Interviewer: The target is a maturase from Blautia.

Target sequence: MKVPKKSLDKVKKKVRKLTSRKWSVSNSYKAKKIAEVVRGWINYFKIGSILTVSRKLDTVIRYRFRMCIWKHWKNPKTRYKNLVKMGISKKNARCAAGFHGYARVCRTKTVCYAMSNARLKKFGLLSAEEYLCKARCQVN

Starting minibinder: GRSISRRELRRILEREIERSSRADFYEYFGSYGWSDEEIESMFEDYKEDNSDDIRDEAERRADFILN

Backbone model:
């Protein structure tokens, strides 16, 4: 069973709302609500051919969540400190921390390396691909 | 020679920022296997979500050019 385009667009729209930088809730709460939406979507479609779509969905979720984290850090000093703590060189951390534009900086290799998939998972951000694999392992 | 108003320069810079952002967006999401049609739809959402950032960057570049 293939995921209809309408269904993928619908979950993308929900993710867009839940990762709005104008929504004044904690990033932990955003991650919780994203997990609820993603689990429901995966559970509905798990018997279909959705591995590639789930992997693709994760790229949008992670990109938008990185923007929320970047906004939460607010100022260049905090951004610099956190990037260095996450293993970014002082030179590259200084460059990224002074960058204007949440959306563009969060597509850079610097921020993607710092806010790696593993670190986002430790923060509580659900992976659609990982959840799908677990859900399929529970099928008789 | 002909001079460009600050407002006209800002609008030119906005278009340039949007053009380069579109190219970056296609490179980023294309690398994860999103189709051009899907990426275009996501880029329209990006423009809407980040219109203030694009305008602010254009104004910064215009300030740098005009001093």
């Amino acid at each position: 069973m293939k995921v209809p385009k309408k269904s993928l667009d619908k979950v993308k729209k929900k993710v867009r709302k839940l990762t709005s930088r104008k929504w004044s809730v904690s990033n932990s709460y955003k991650a919780k609500k994203i997990a609820e939406v993603v689990r429901g979507w995966i559970n509905y479609f798990k018997i279909g051919s959705i591995l590639t779509v789930s992997r693709k969905l994760d790229t949008v979720i992670r990109y938008r969540f990185r923007m929320c984290i970047w906004k939460h850090w607010k100022n260049p000093k905090t951004r610099y400190k956190n990037l260095v703590k996450m293993g970014i060189s002082k030179k590259n951390a200084r460059c990224a921390a002074g960058f204007h534009g949440y959306a563009r900086v969060c597509r850079t290799k610097t921020v993607c390396y710092a806010m790696s998939n593993a670190r986002l998972k430790k923060f509580g951000l659900l992976s659609a691909e990982e959840y799908l694999c677990k859900a399929r392992c529970q099928v008789n | 020679g002909r001079s460009i108003s600050r407002r006209e320069l800002r609008r030119i810079l906005e278009r340039e920022i949007e053009r380069s952002s579109r190219a970056d967006f296609y490179e980023y999401f294309g690398s994860y296997g999103w189709s051009d049609e899907e990426i275009e739809s996501m880029f329209e959402d990006y423009k809407e979500d980040n219109s203030d950032d694009i305008r602010d960057e254009a104004e910064r570049r215009a300030d740098f050019i005009l001093n």

All structures and binding effects discussed here are computed predictions, not measurements.

The first round is E37M in the binder. What happens?

Designer: It is predicted to be deleterious, so the starting sequence remains the working design. E37, on helix 2, only grazes target K5, and methionine finds no lasting partner. Losing a negative charge near lysine may matter, though so faint a contact explains little.

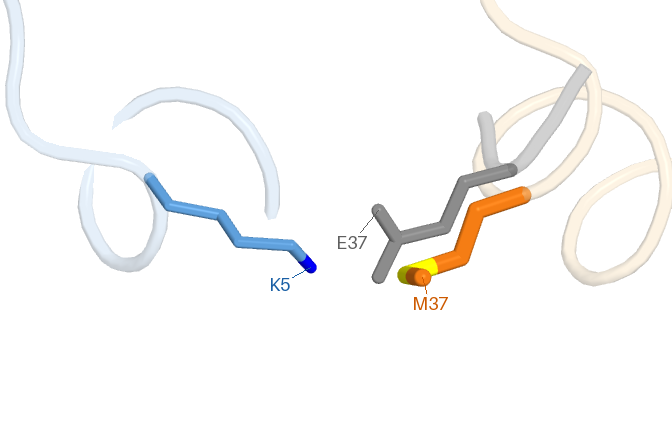
E37M beside target K5, with the old side chain in gray, the new one in orange and target residues in blue. Each close-up shows one of several predicted models, with close polar atoms joined by dashes; only those that persist from model to model count as bonds in the text.

Interviewer: What about Y28M?

Designer: That is expected to hurt badly. On helix 1, Y28 rests against target Y63, R107 and C112. Methionine keeps the first two but loses C112, and a flexible chain probably fills this space less well than a flat ring.

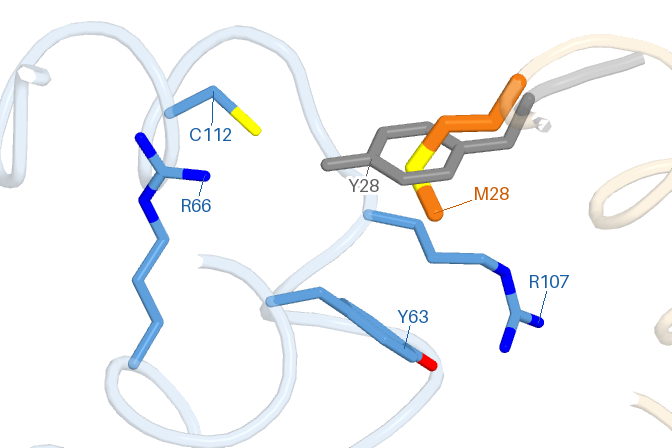
Y28M with target Y63, R66, R107 and C112.

Interviewer: How does D49G fare?

Designer: It is predicted to be strongly deleterious. D49, on helix 2, forms salt bridges with target R16 and R64 and a backbone hydrogen bond with target R21. The variant has no reliable bound model. Glycine removes the charge and may also loosen the helix.

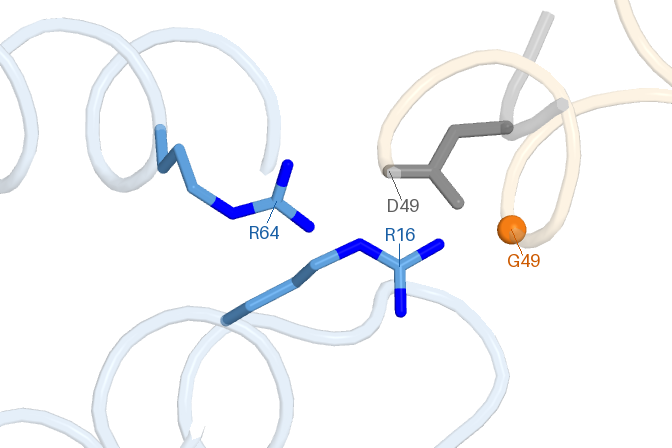
D49G with target R16 and R64.

Interviewer: And F29A?

Designer: I expect it to hurt greatly. F29, on helix 1, lies against target V60 and Y63, and with alanine the binder cannot be placed confidently. A lone methyl group presumably leaves that hydrophobic patch uncovered.

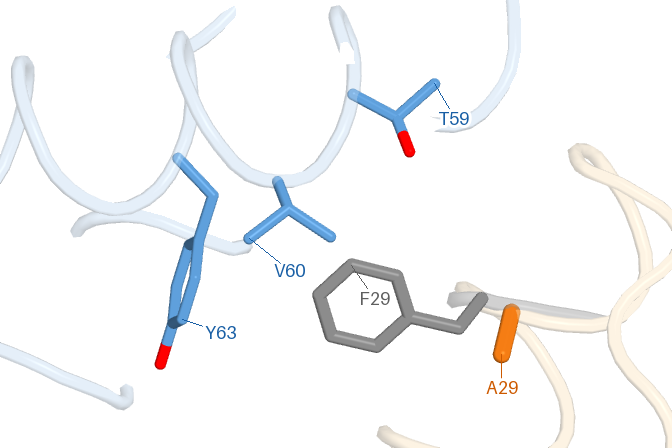
F29A overlaid on the earlier design's pose, with target T59, V60 and Y63.

Interviewer: What does W34G do?

Designer: The predicted effect is severely deleterious. From the loop between the binder's helices, W34 nestles against target K12, K56 and V60 and hydrogen-bonds to T59. Glycine has no side chain to do either job, and no convincing complex emerges.

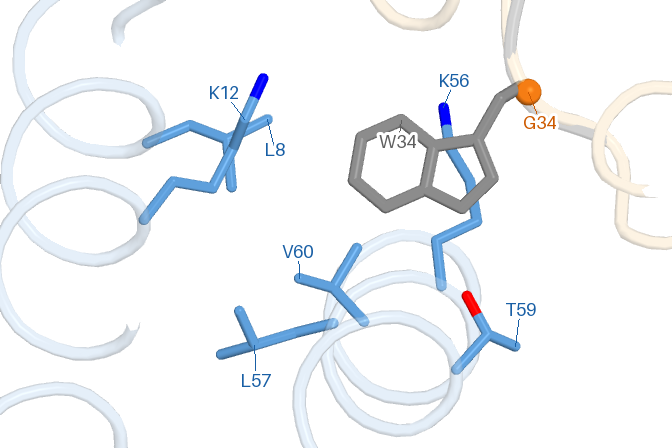
W34G overlaid on the earlier design's pose, with target L8, K12, K56, L57, T59 and V60.

Interviewer: What follows from M42Q?

Designer: It is expected to hurt. M42, on helix 2, leans on target K12, whereas glutamine just brushes target V60. Binder W34 also loses its K12 contact and T59 hydrogen bond, and binder F29 trades target V60 for T59. Methionine may therefore help seat the neighbouring rings.

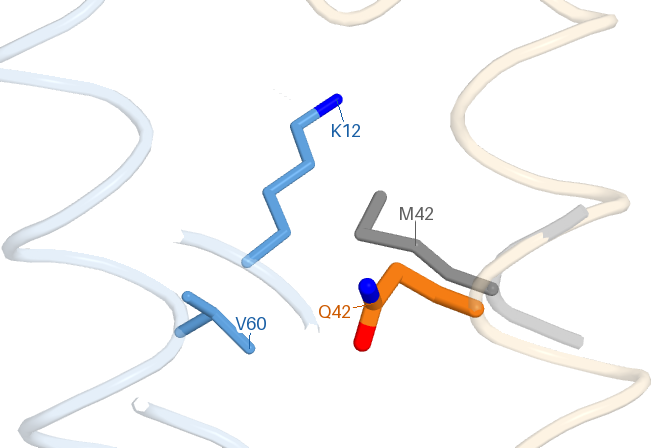
M42Q with target K12 and V60.

Interviewer: And the round with D53N?

Designer: Strongly deleterious, according to the prediction. D53, on helix 2, forms a salt bridge with target R21. Asparagine instead touches and hydrogen-bonds to target Y102, while binder D49 loses its backbone bond to R21. New contacts also appear at target H100, but apparently cannot replace the charge pair.

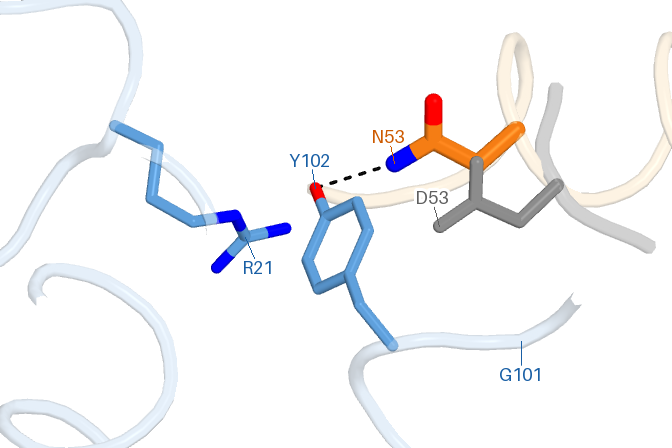
D53N with target R21, G101 and Y102.

Interviewer: How about D49E?

Designer: This mutation is predicted to be deleterious. Glutamate keeps the salt bridge to target R64 but merely rests against target R16, and the backbone bond to target R21 goes. Binder E48 loses its own bridge to R16 too. The charge is unchanged, so side-chain length seems to matter.

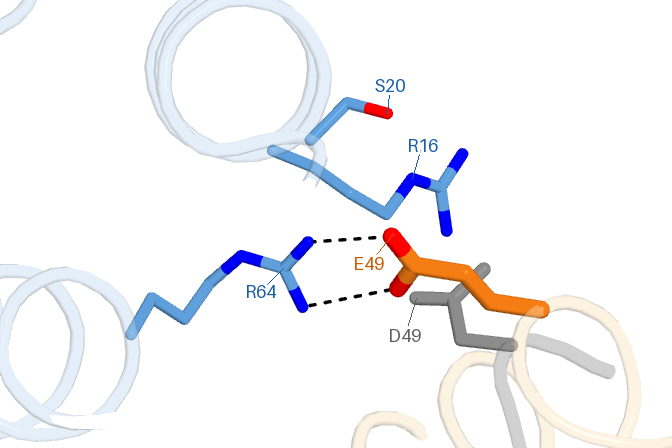
D49E with target R16, S20 and R64.

Interviewer: What is the outcome of F25D?

Designer: It is expected to hurt considerably. F25, on helix 1, sits against target Y63 and R107, and aspartate leaves the binding arrangement uncertain. Even near an arginine, a small acid appears to be a poor substitute for a broad nonpolar ring.

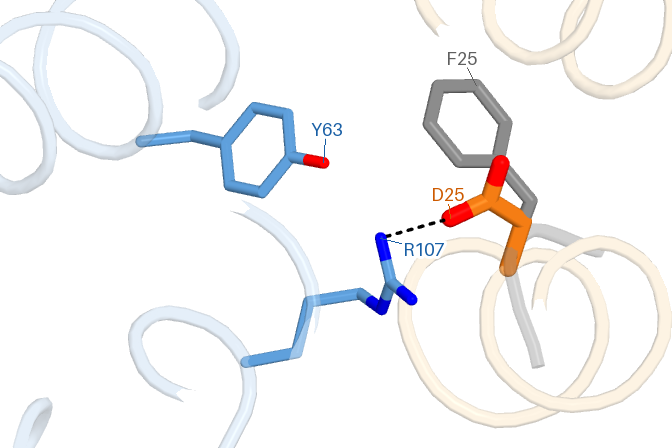
F25D with target Y63 and R107.

Interviewer: And D24E?

Designer: It is predicted to be beneficial and enters the working design. D24, on helix 1, forms a salt bridge with target R104, while glutamate bridges both R104 and R107. The extra methylene probably gives the acid enough reach to engage both arginines.

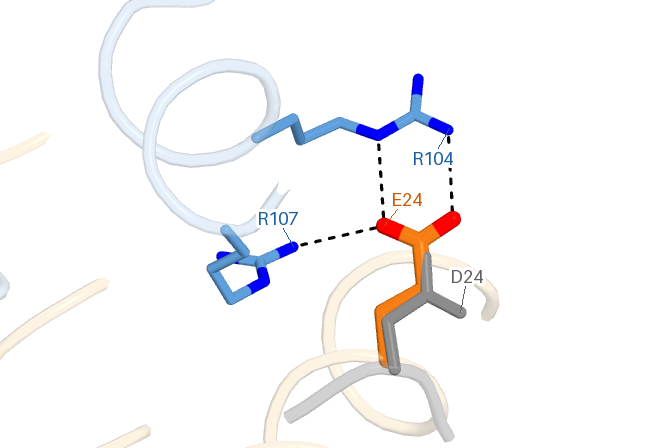
D24E with target R104 and R107.

Interviewer: What happens with S21Y?

Designer: This is expected to help, so the working design becomes S21Y+D24E. On helix 1, serine only skims target R104 and R107, whereas tyrosine settles against R104. Binder S20 gains a hydrogen bond to R104, and binder E24 and F29 gain packing against target R107 and T59 respectively, though binder F25 loses target Y63. A ring lying along an arginine plausibly adds useful buried surface.

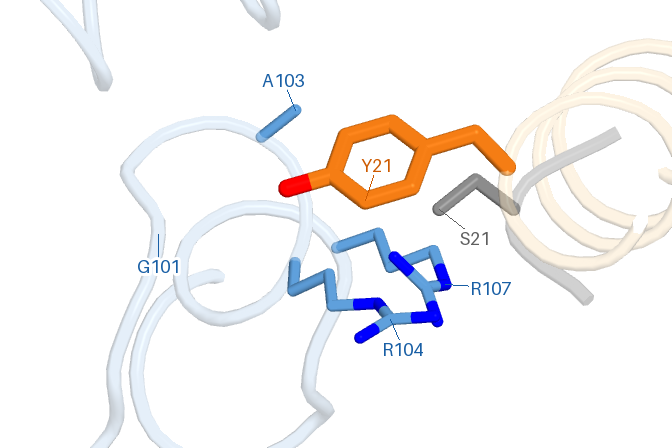
S21Y with target G101, A103, R104 and R107.

Interviewer: How does Y28E compare with that design?

Designer: It is predicted to be highly deleterious. Y28 lies against target Y63 and R107, and the glutamate variant yields no trustworthy complex. Taken with the methionine result, this suggests the site needs the ring more than a countercharge for the arginine.

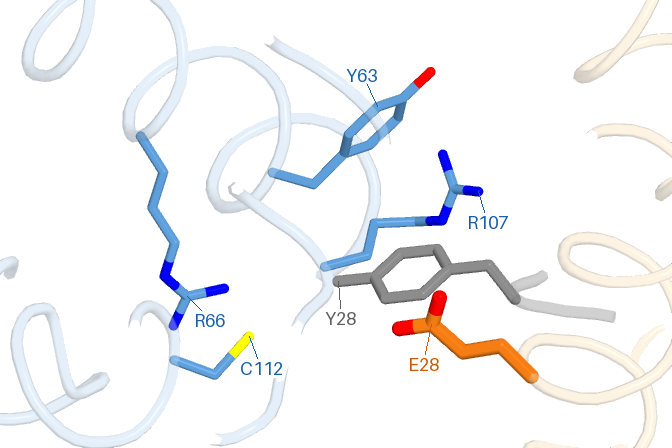
Y28E with target Y63, R66, R107 and C112.

Interviewer: What about F29L?

Designer: Expect it to hurt badly. F29 now covers target T59, V60 and Y63, but with leucine the binder's placement is unresolved. Hydrophobic character alone seems insufficient here.

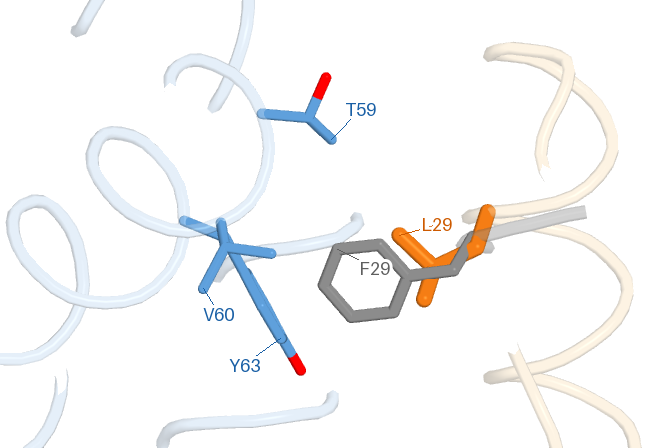
F29L with target T59, V60 and Y63.

Interviewer: And Y46I?

Designer: A strongly deleterious effect is predicted. Y46, on helix 2, contacts target Y63 and A103 and hydrogen-bonds to Y63. Isoleucine lies against target R64 instead. Some contacts appear elsewhere, but binder F29 loses target V60 and binder W34 loses its bond to target T59, suggesting that the smaller, branched side chain unsettles the wider fit.

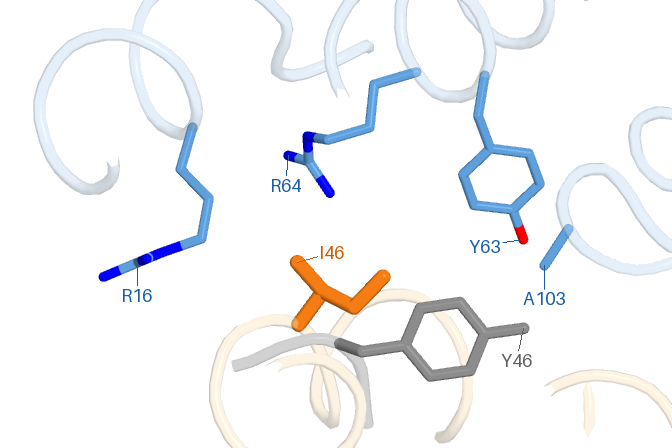
Y46I with target R16, Y63, R64 and A103.

Interviewer: How does W34Y turn out?

Designer: It is expected to hurt severely. Tryptophan spans target K12, K56 and V60 while bonding to T59, and tyrosine gives no dependable bound structure. Although tyrosine is aromatic and can donate a hydrogen bond, it probably cannot match the indole's size and geometry.

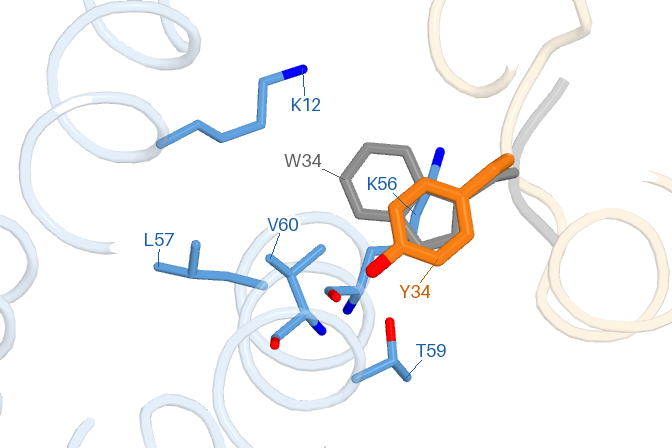
W34Y overlaid on the earlier design's pose, with target K12, K56, L57, T59 and V60.

Interviewer: What does F29I do?

Designer: The mutation is predicted to be highly deleterious. No credible docking remains in which to trace the contacts with target T59, V60 and Y63. Alanine, leucine and isoleucine together point to a need for phenylalanine's large, flat face.

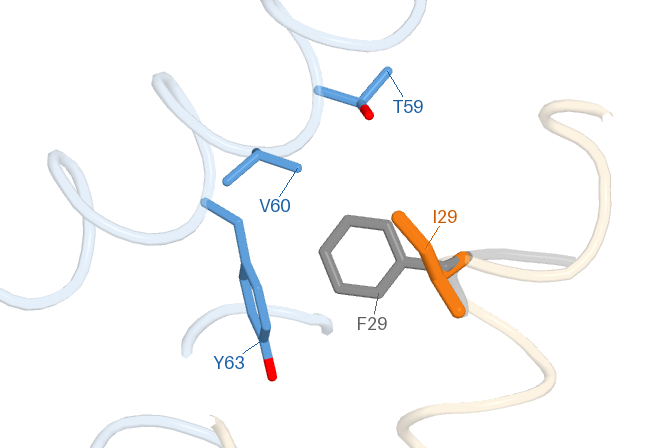
F29I overlaid on the earlier design's pose, with target T59, V60 and Y63.

Interviewer: And W34D?

Designer: That is expected to hurt greatly. The packing against target K12, K56 and V60 gives way to an uncertain complex. Lysines might seem to invite an acid, but here they probably offer their hydrocarbon stems to the tryptophan ring, a surface aspartate cannot cover.

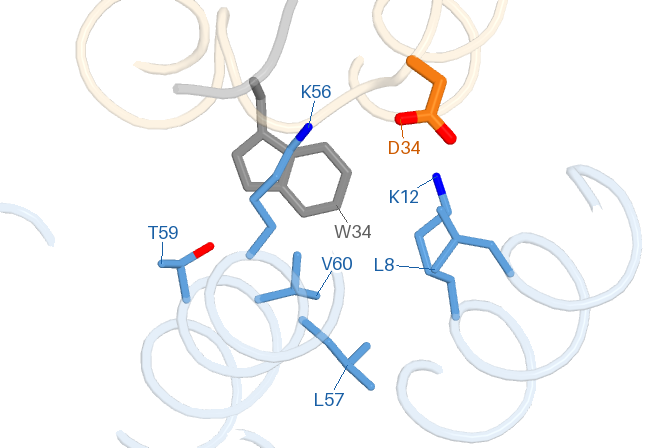
W34D overlaid on the earlier design's pose, with target L8, K12, K56, L57, T59 and V60.

Interviewer: What about Y46F?

Designer: It is predicted to be neutral, and the working design keeps tyrosine. Phenylalanine preserves the packing against target Y63 and A103 but drops the hydrogen bond to Y63. Set beside isoleucine, this implies that the ring matters much more than the hydroxyl.

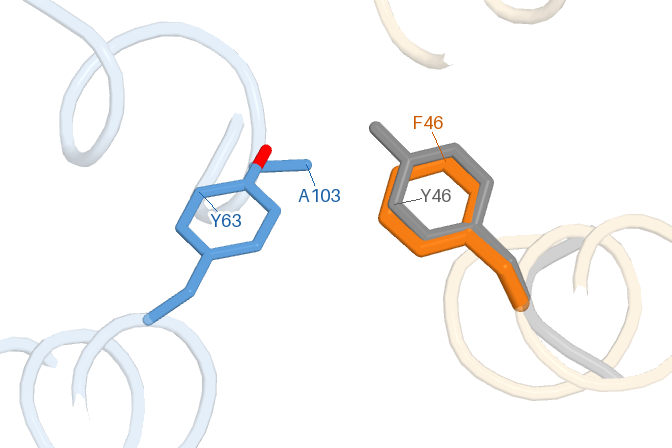
Y46F with target Y63 and A103.

Interviewer: How does D49L fare?

Designer: It is predicted to be severely deleterious. Leucine cannot make aspartate's salt bridges to target R16 and R64, and no reliable binding mode appears. Glycine and leucine both cost more than glutamate does, which suggests charge comes first here and length second.

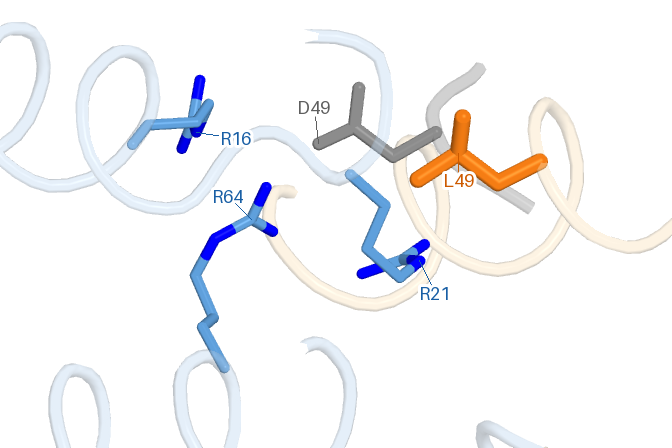
D49L with target R16, R21 and R64.

Interviewer: Which design comes out best overall?

Designer: S21Y+D24E. Together these mutations are predicted to be strongly beneficial relative to the start, and the interface is modelled with confidence.

Final sequence: GRSISRRELRRILEREIERSYRAEFYEYFGSYGWSDEEIESMFEDYKEDNSDDIRDEAERRADFILN

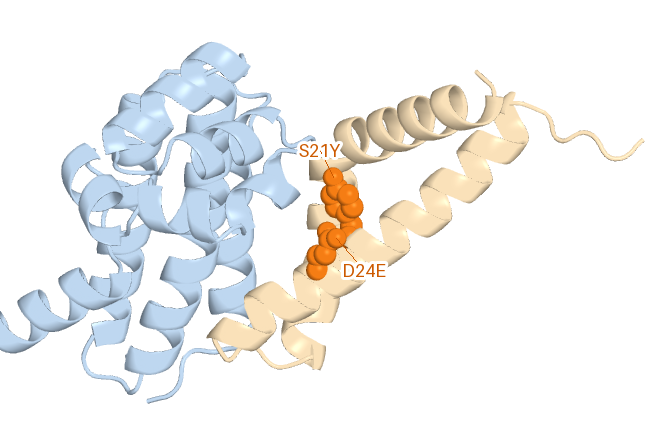
The whole final complex, with the target in pale blue, the binder in pale orange and the side chains changed by S21Y+D24E as orange spheres.

Interviewer: So what does this target want from a binder?

Designer: The predictions favor an aromatic core with well-placed acids around it. In the binder, that means tryptophan at 34 against target K12, K56, T59 and V60, with Y28, F29 and either tyrosine or phenylalanine at 46 gathered around target Y63. Binder F25 and M42 also look worth keeping, although neither makes a steady target contact in the final model.

For the target's arginines, the preferred partners are aspartate at binder position 49 for R16 and R64, aspartate at 53 for R21, the longer glutamate at 24 for R104 and R107, and tyrosine at 21 lying against R104. Acid length needs choosing site by site, since the same lengthening is expected to help at 24 and hurt at 49.

The predictions argue against removing the binder's charge at 37, 49 or 53, shrinking W34 even to another aromatic, or trading the core rings for small, aliphatic or acidic side chains, however positive the nearby target surface looks.